# Designing a minibinder against methylmalonyl-CoA mutase

The target is methylmalonyl-CoA mutase: MERKRKLRVLVAKPGLDGHDRGARVIARGLRDAGFEVIYTGVHQTPEQIVNAAIQEDVDLVGLSCLSGAHLHLFSEVVRQLRAGGAGDITVIGGGIIPEEDIPRLKKAGIKHVFLPGTPIVEIVDWTLKNVRPDSRSGSPGKKAG

The starting minibinder is: SLVDKLKKVYKEYVKDPDDLTEFVKYLRKEYGMSRAEAARLARAFKNGGREEVEEALEEILNQ

Predicted starting complex, target first:
């Protein structure tokens, strides 16, 4: 069964983290799997990420952080998405994230965290199962639940 | 007027002024706005005056 519309995914590295090789590999793999992927590069502020997500009307924001600032930076992205009216966009995290931080990220609104070495097919399968496309041409945006 | 109607809807849907999500969803569903259009209008209701809201609404609804 083929999807009616490609999911749009924003891949971003917030803050001063310059380690972008893993994020580029993930973005490439998601594109190969059929997603529409926007990769913003490194050193994005939460505001820049949120503005891009709203302007591009994405279904998913994938945040990657290896610097240790993920609790603040990921939480700030979620907060600013809600403040901009886009709290229904799914946000996931990745990078070097201690397991002890995962419950705090989920409480802040990060839907899921993928650890290093997660196969791309697992990320794809999770996304297809858990993220609903926002279709304007006959499917209202209420797809949760 | 439509602006007056939407001001009432804004007050009903926006329980937390730092979370415009439900009002934006209403605008997209009821008026077919894009995410960017609805977010712009919702921000105008939050921070702008009536004139800014009217201008944004007119541009969005092709007026």
């Amino acid at each position: 069964m083929e999807r009616k519309r490609k999911l749009r995914v924003l891949v971003a590295k917030p803050g001063l983290d310059g380690h972008d090789r893993g994020a580029r590999v993930i973005a490439r793999g998601l594109r190969d799997a059929g997603f529409e992927v926007i990769y913003t590069g490194v050193h994005q502020t939460p505001e820049q990420i949120v503005n891009a997500a709203i302007q591009e009307d994405v279904d998913l924001v994938g945040l990657s952080c290896l610097s240790g600032a993920h609790l603040h930076l990921f939480s700030e992205v979620v907060r600013q998405l809600r403040a901009g009216g886009a709290g229904d966009i799914t946000v996931i995290g990745g990078g070097i994230i201690p397991e002890e931080d995962i419950p705090r990220l989920k409480k802040a609104g990060i839907k899921h965290v993928f650890l290093p070495g997660t196969p791309i097919v697992e990320i794809v399968d999770w996304t297809l199962k858990n993220v609903r496309p926002d279709s304007r041409s006959g499917s209202p945006g209420k797809k949760a639940g | 007027s439509l602006v007056d109607k939407l001001k009432k809807v804004y007050k009903e849907y926006v329980k937390d002024p730092d979370d415009l999500t439900e009002f934006v969803k209403y605008l997209r569903k009821e008026y077919g706005m894009s995410r960017a259009e609805a977010a712009r209008l919702a921000r105008a209701f939050k921070n702008g005056g009536r004139e800014e809201v009217e201008e944004a609404l007119e541009e969005i609804l092709n007026q």

All structures and effects on binding described here are computed predictions, not measurements.

## The loop before helix 2 and the face of helix 3

Round 1 makes the binder replacements D19K, L20I and S34E, which are predicted to be strongly deleterious. Originally, loop residue D19 rests against the target's R82, while L20 in helix 2 shares a backbone hydrogen bond with that arginine and touches target A83. Binder S34 has no stable partner. The variant cannot be placed reliably, so repulsion between its new lysine and the arginine is only a possibility.

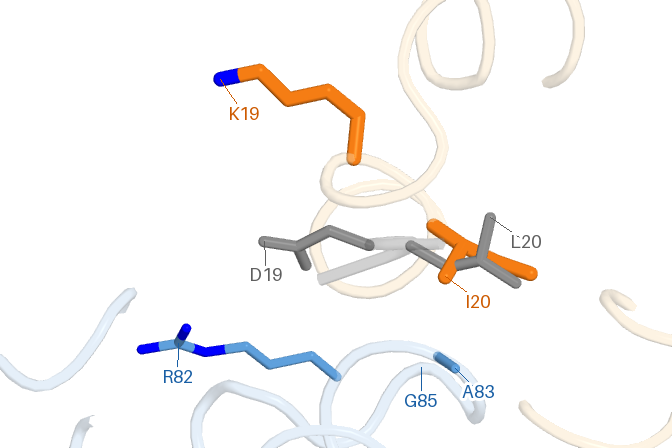
L20I and D19K near target R82, A83 and G85, with old side chains gray, new ones orange and target residues blue. Throughout, dashed lines are the polar contacts of just the one model drawn; the description keeps to bonds found in a majority of the models.

In round 2, R35L, A36L and A39G in helix 3 are predicted to be deleterious. Binder R35 lies against target I54, D57 and I89 and forms salt bridges with target D57 and D88. Leucine keeps some packing but cannot pair with acids, and the binder shifts. The other two positions only graze the target, before and after. The starting design remains the running best.

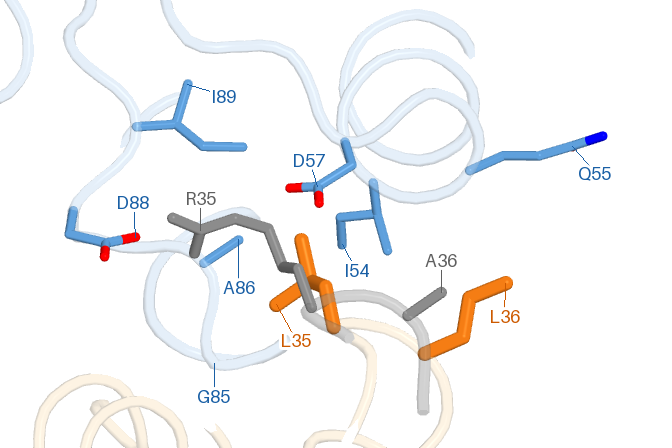
R35L and A36L with target I54, Q55, D57 and D88.

Round 3 brings A44L and L57I, and the prediction is beneficial. Neither position, in helices 3 and 4 respectively, holds a lasting target contact, so contacts do not explain the gain. Both replacements enter the running best.

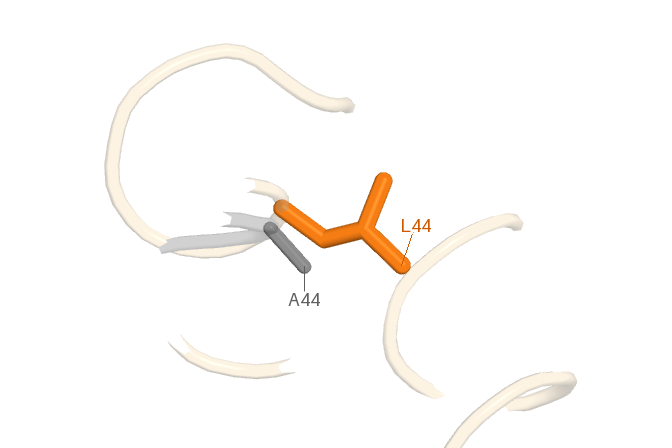
A44L, with no target residue near enough to draw.

D18T, D19E and V24L, in round 4, are predicted to be highly deleterious. In the running best, D18 makes a backbone hydrogen bond with target A83, D19 meets target R82, and V24 covers target G85. The variant has no dependable placement, which leaves the cause unresolved.

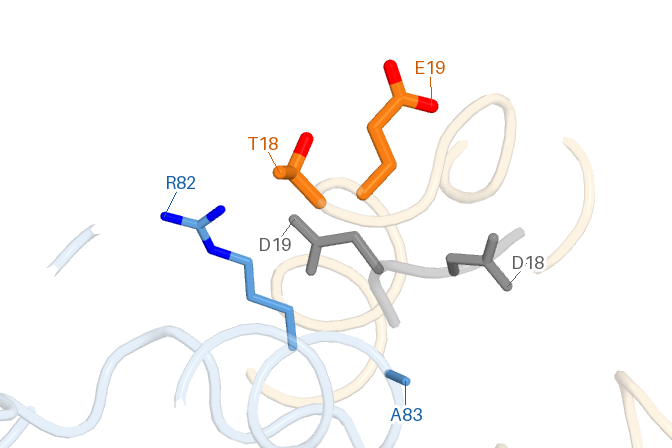
D18T and D19E laid onto the earlier design's pose, beside target R82 and A83.

Round 5 combines E22P, A39S and R43I, a set predicted to be beneficial. Binder A39 only brushes target I54 and G84, whereas serine hydrogen bonds to the backbone of that glycine. A small hydroxyl suits such a spot, since glycine has no side chain to shield its backbone. Binder I43 gains a faint contact with target A83 and G84, P22 has no steady partner, and T21 now also meets target G85. The new bond plausibly helps, though it is not tested alone. All three replacements are carried forward.

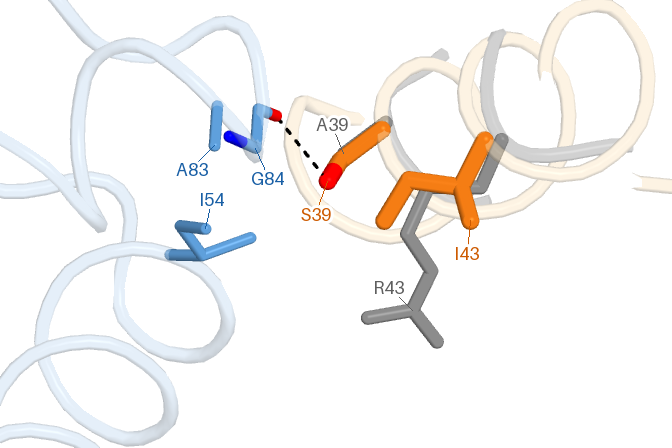
A39S and R43I facing target I54, A83 and G84.

For round 6, D19S and A36M are predicted to be strongly deleterious. The shorter serine loses most of the binder's contact with target R82. Methionine, despite its size, only skims target I54 and Q55, whereas alanine sits snugly against the glutamine. Either loosening could contribute.

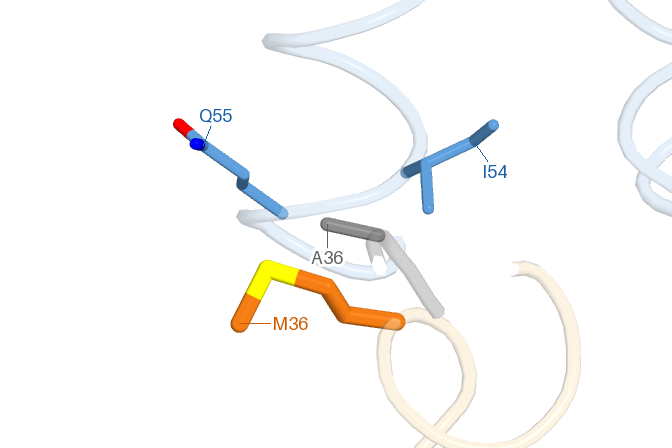
A36M beside target I54 and Q55.

## Around the target's D57 and D88

Round 7 pairs L20R with R35A and is predicted to be deleterious. Binder R20 keeps the leucine's contacts and adds a hydrogen bond to the backbone of target A83. Binder A35, however, loses both salt bridges and the packing with target I54, A86 and I89, retaining only a contact with target D57. The binder moves, and these losses seem to outweigh the added bond.

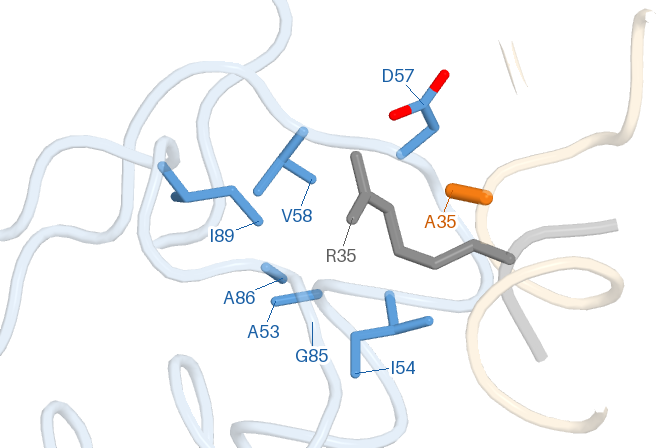
R35A among target I54, D57, A86 and I89.

With D18P, R28E and I43V, round 8 gives a severely deleterious prediction. Proline, which lacks an amide hydrogen and restricts the backbone, loses the bond to target A83. Binder E28 lies against target R136, a like charge for the old arginine, but gives up the salt bridge to target D57. Binder V43 remains marginal. A new salt bridge from binder K25 to target D88 does not rescue the set.

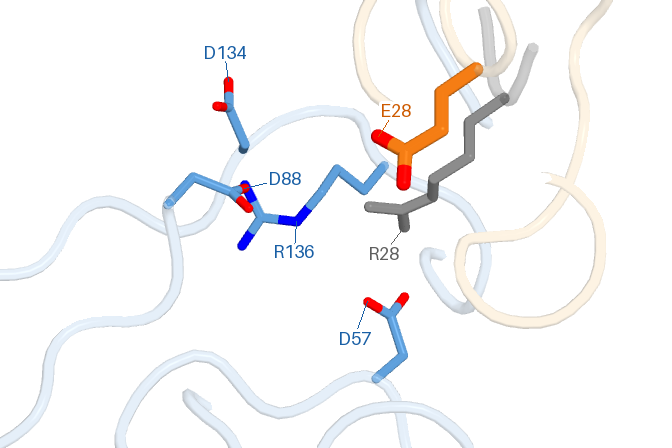
R28E with target D57, D88, D134 and R136.

Round 9 tries R28K, G32L and R35G, predicted together to be strongly deleterious. Lysine preserves the charge and pairs with target D57 and D134, while leucine just reaches target S139 to G141. Glycine leaves only glancing contacts with target I54 and D57, and the binder changes position. Removing the long side chain at binder position 35 is the likeliest cause.

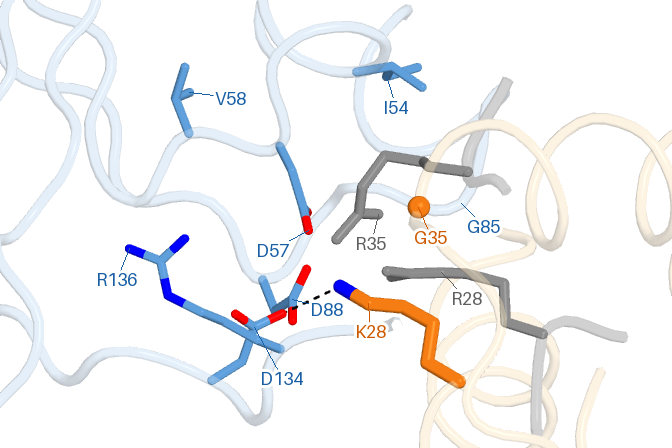
R35G and R28K near target I54, D57, D88 and D134.

## The supporting helices and the target's R82 to D88 stretch

In round 10, V3A, G49T and V53I are predicted to be beneficial. They lie in helix 1, a loop and helix 4, and none engages the target steadily in either form. An effect through the binder's own fold is conceivable, but the contacts offer no explanation. The running best takes on all three.

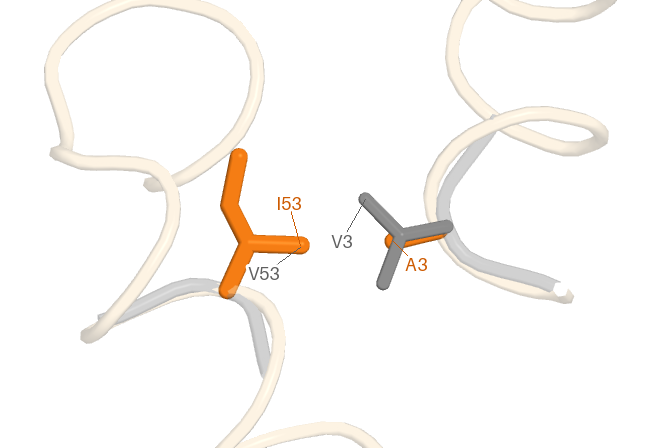
V3A and V53I, with the old binder laid onto the new pose and no target residue close enough to show.

T21N and A36I follow in round 11, with a strongly deleterious predicted effect. Binder T21, in helix 2, nestles against target G85, G87 and D88 and hydrogen bonds to the backbone of target G87. Asparagine is also polar, yet loses both interactions with that glycine, suggesting that threonine's geometry matters. Added packing of the isoleucine on target I54 and a new bond from binder R35 to the backbone of target G85 do not compensate.

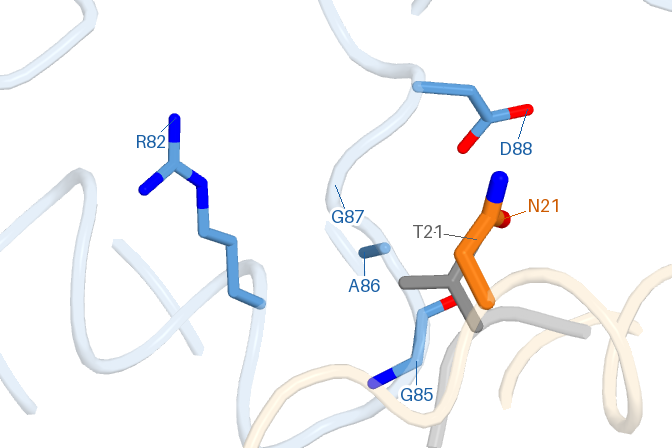
T21N against target G85, G87 and D88.

Round 12 introduces L2F, D18N and M33R, which are predicted to be deleterious. Binder N18 keeps the backbone bond to target A83, F2 makes no lasting contact, and R33 only brushes target S139. No contact is lost, so the reason is unclear.

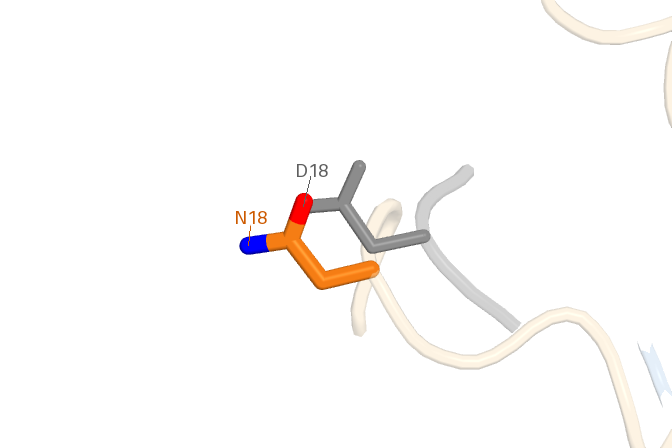
D18N, with no target residue within drawing distance.

Round 13, with D19Y, T21E and R35I, is predicted to be highly deleterious. It replaces side chains that meet target R82, G87 and the acids D57 and D88 all at once, and no reliable complex emerges. A glutamate near target D88 could be repelled, but the individual effects cannot be separated.

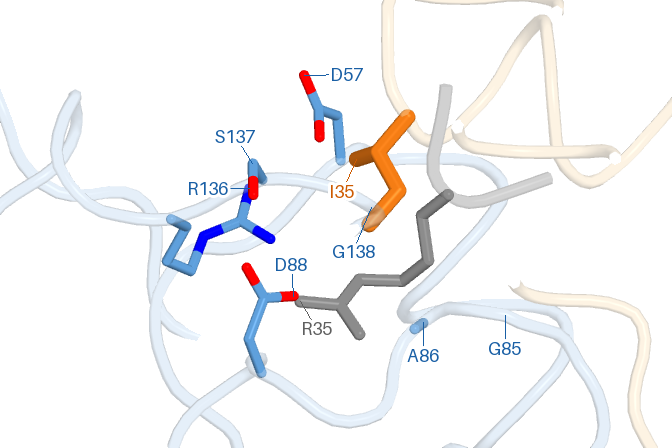
R35I with target D57, G85, D88 and R136.

The replacements in round 14 are D19W, T21N and L61Y, and the prediction is strongly deleterious. Again the binder's placement is uncertain. Binder L61 has no regular target partner, so suspicion falls on the bulky tryptophan replacing a contact with target R82, and on T21N, shared with round 11.

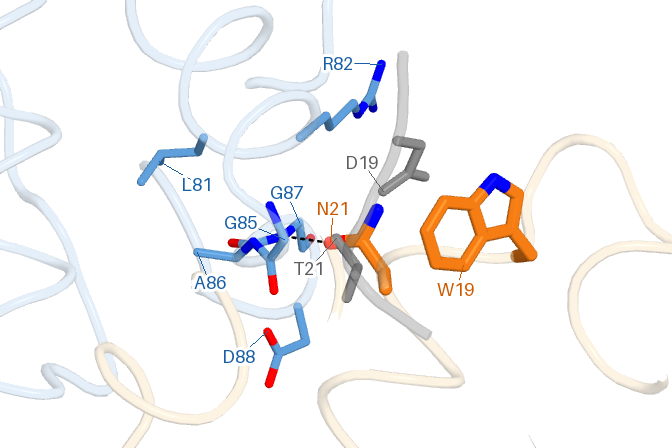
T21N and D19W near target R82, G85, G87 and D88.

## Helix 3 against the target's I54 and G84

Round 15 makes L20N, R35F and A36G, predicted to be severely deleterious. Asparagine adds a bond to the backbone of target A83. Phenylalanine lies against target I54, D57, G85 and A86 without salt bridges, and glycine loses target Q55. As the binder shifts, its K25 pairs with target D88, its T21 leaves that acid, and its S39 meets target I54. New contacts evidently need not mean a better fit.

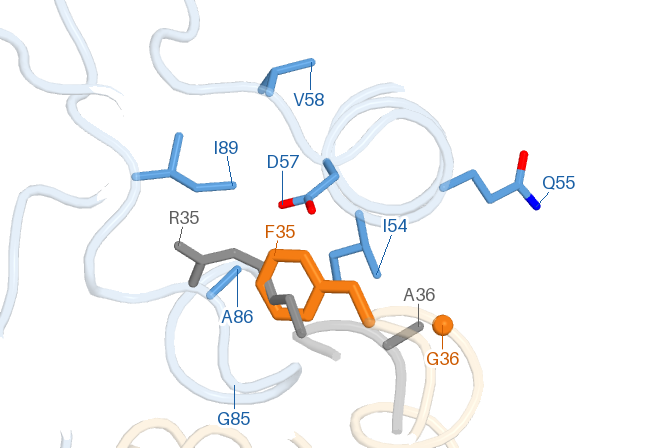
R35F and A36G beside target I54, Q55, D57 and A86.

K25H, A36G and I43L are predicted to be strongly deleterious in round 16. Histidine loses the lysine's contact with target D88, glycine again gives up target Q55, and leucine only grazes target A83. Glycine also tends to destabilize helices, which may add to the cost.

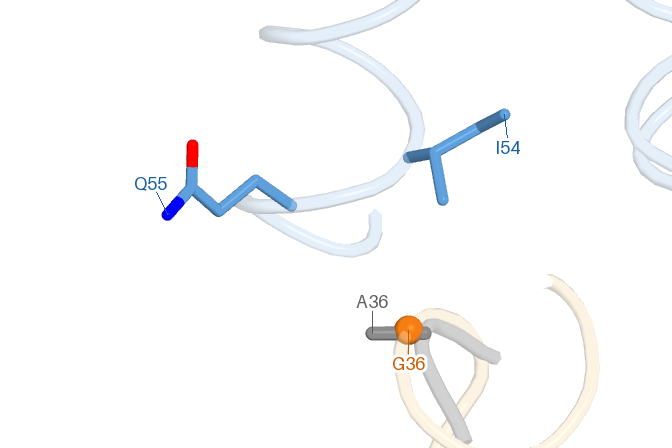
A36G opposite target I54 and Q55.

Round 17 tests D18Y, K29H and R35M, and the set is predicted to be neutral. Binder Y18 keeps the backbone bond to target A83, and position 29 still has no stable partner. Methionine loses both salt bridges but stays against target I54, D57 and A86, while binder K25 pairs with target D88. A long, flexible chain may therefore supply much of what arginine offers, perhaps helped by the lysine. The running best is unchanged.

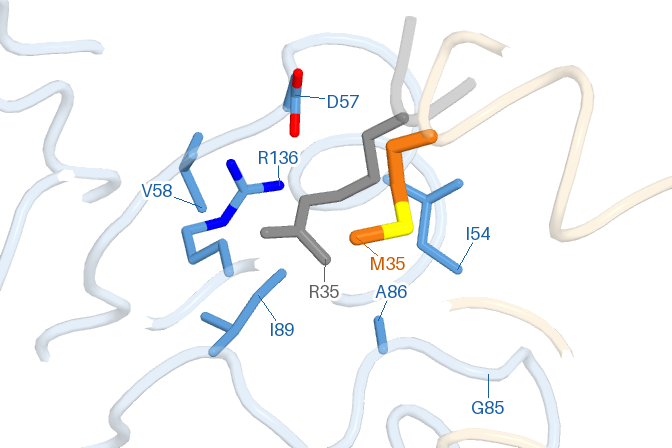
R35M among target I54, D57, A86 and I89.

In round 18, L20A, E37D and S39Y are predicted to be highly deleterious. Alanine keeps the backbone bond to target R82 but no longer covers target A83, and binder position 37 remains unengaged. Tyrosine trades serine's hydrogen bond for packing against target I54 and G84. The binder is displaced, possibly by that large ring, and its T21 loses contact with target D88.

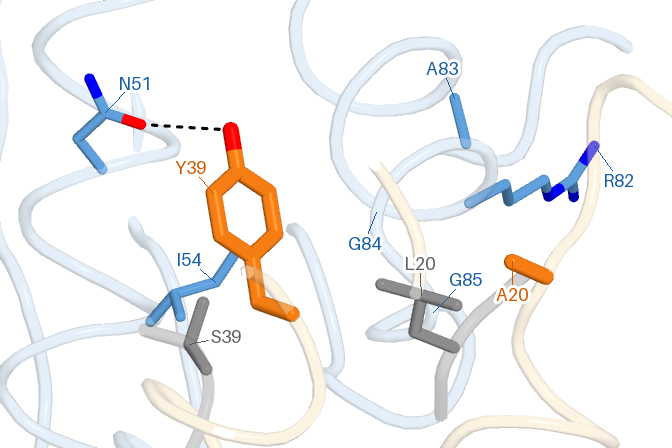
L20A and S39Y with target I54, R82, A83 and G84.

## The whole interface

The overall best is the design from round 10, carrying V3A, E22P, A39S, R43I, A44L, G49T, V53I and L57I. Together these are predicted to be strongly beneficial relative to the start, and the interface is modelled with confidence.

Its sequence is: SLADKLKKVYKEYVKDPDDLTPFVKYLRKEYGMSRAEASRLAILFKNGTREEIEEAIEEILNQ

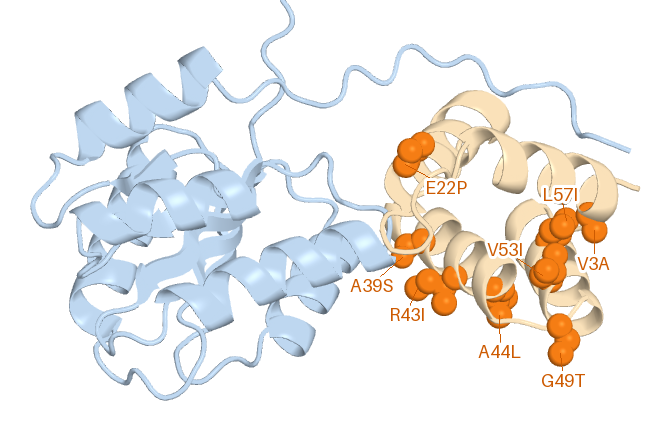
The final complex, with the target pale blue, the binder pale orange and side chains that differ from the start as orange spheres.

The predictions favor a binder that follows the target's backbone from R82 to G87. Binder positions 18 and 20 bond through their own backbones, and those bonds survive several side chains, though not proline at 18. Binder T21 and S39 supply small hydroxyl side chains, while D19, L20, V24 and K25 provide packing.

Near target I54, D57 and D88, the predictions favor a long, flexible side chain at binder position 35: arginine, with methionine tolerated in one combination. A positive residue at binder position 28 suits target D57 and D134, and alanine at 36 fits against target Q55.

Since every round changes several residues, the warnings are inferences. The predictions argue against replacing binder D19, L20, T21 or A36, reversing the charge at 28, putting tiny, branched or aromatic side chains at 35, and placing a bulky ring at 39.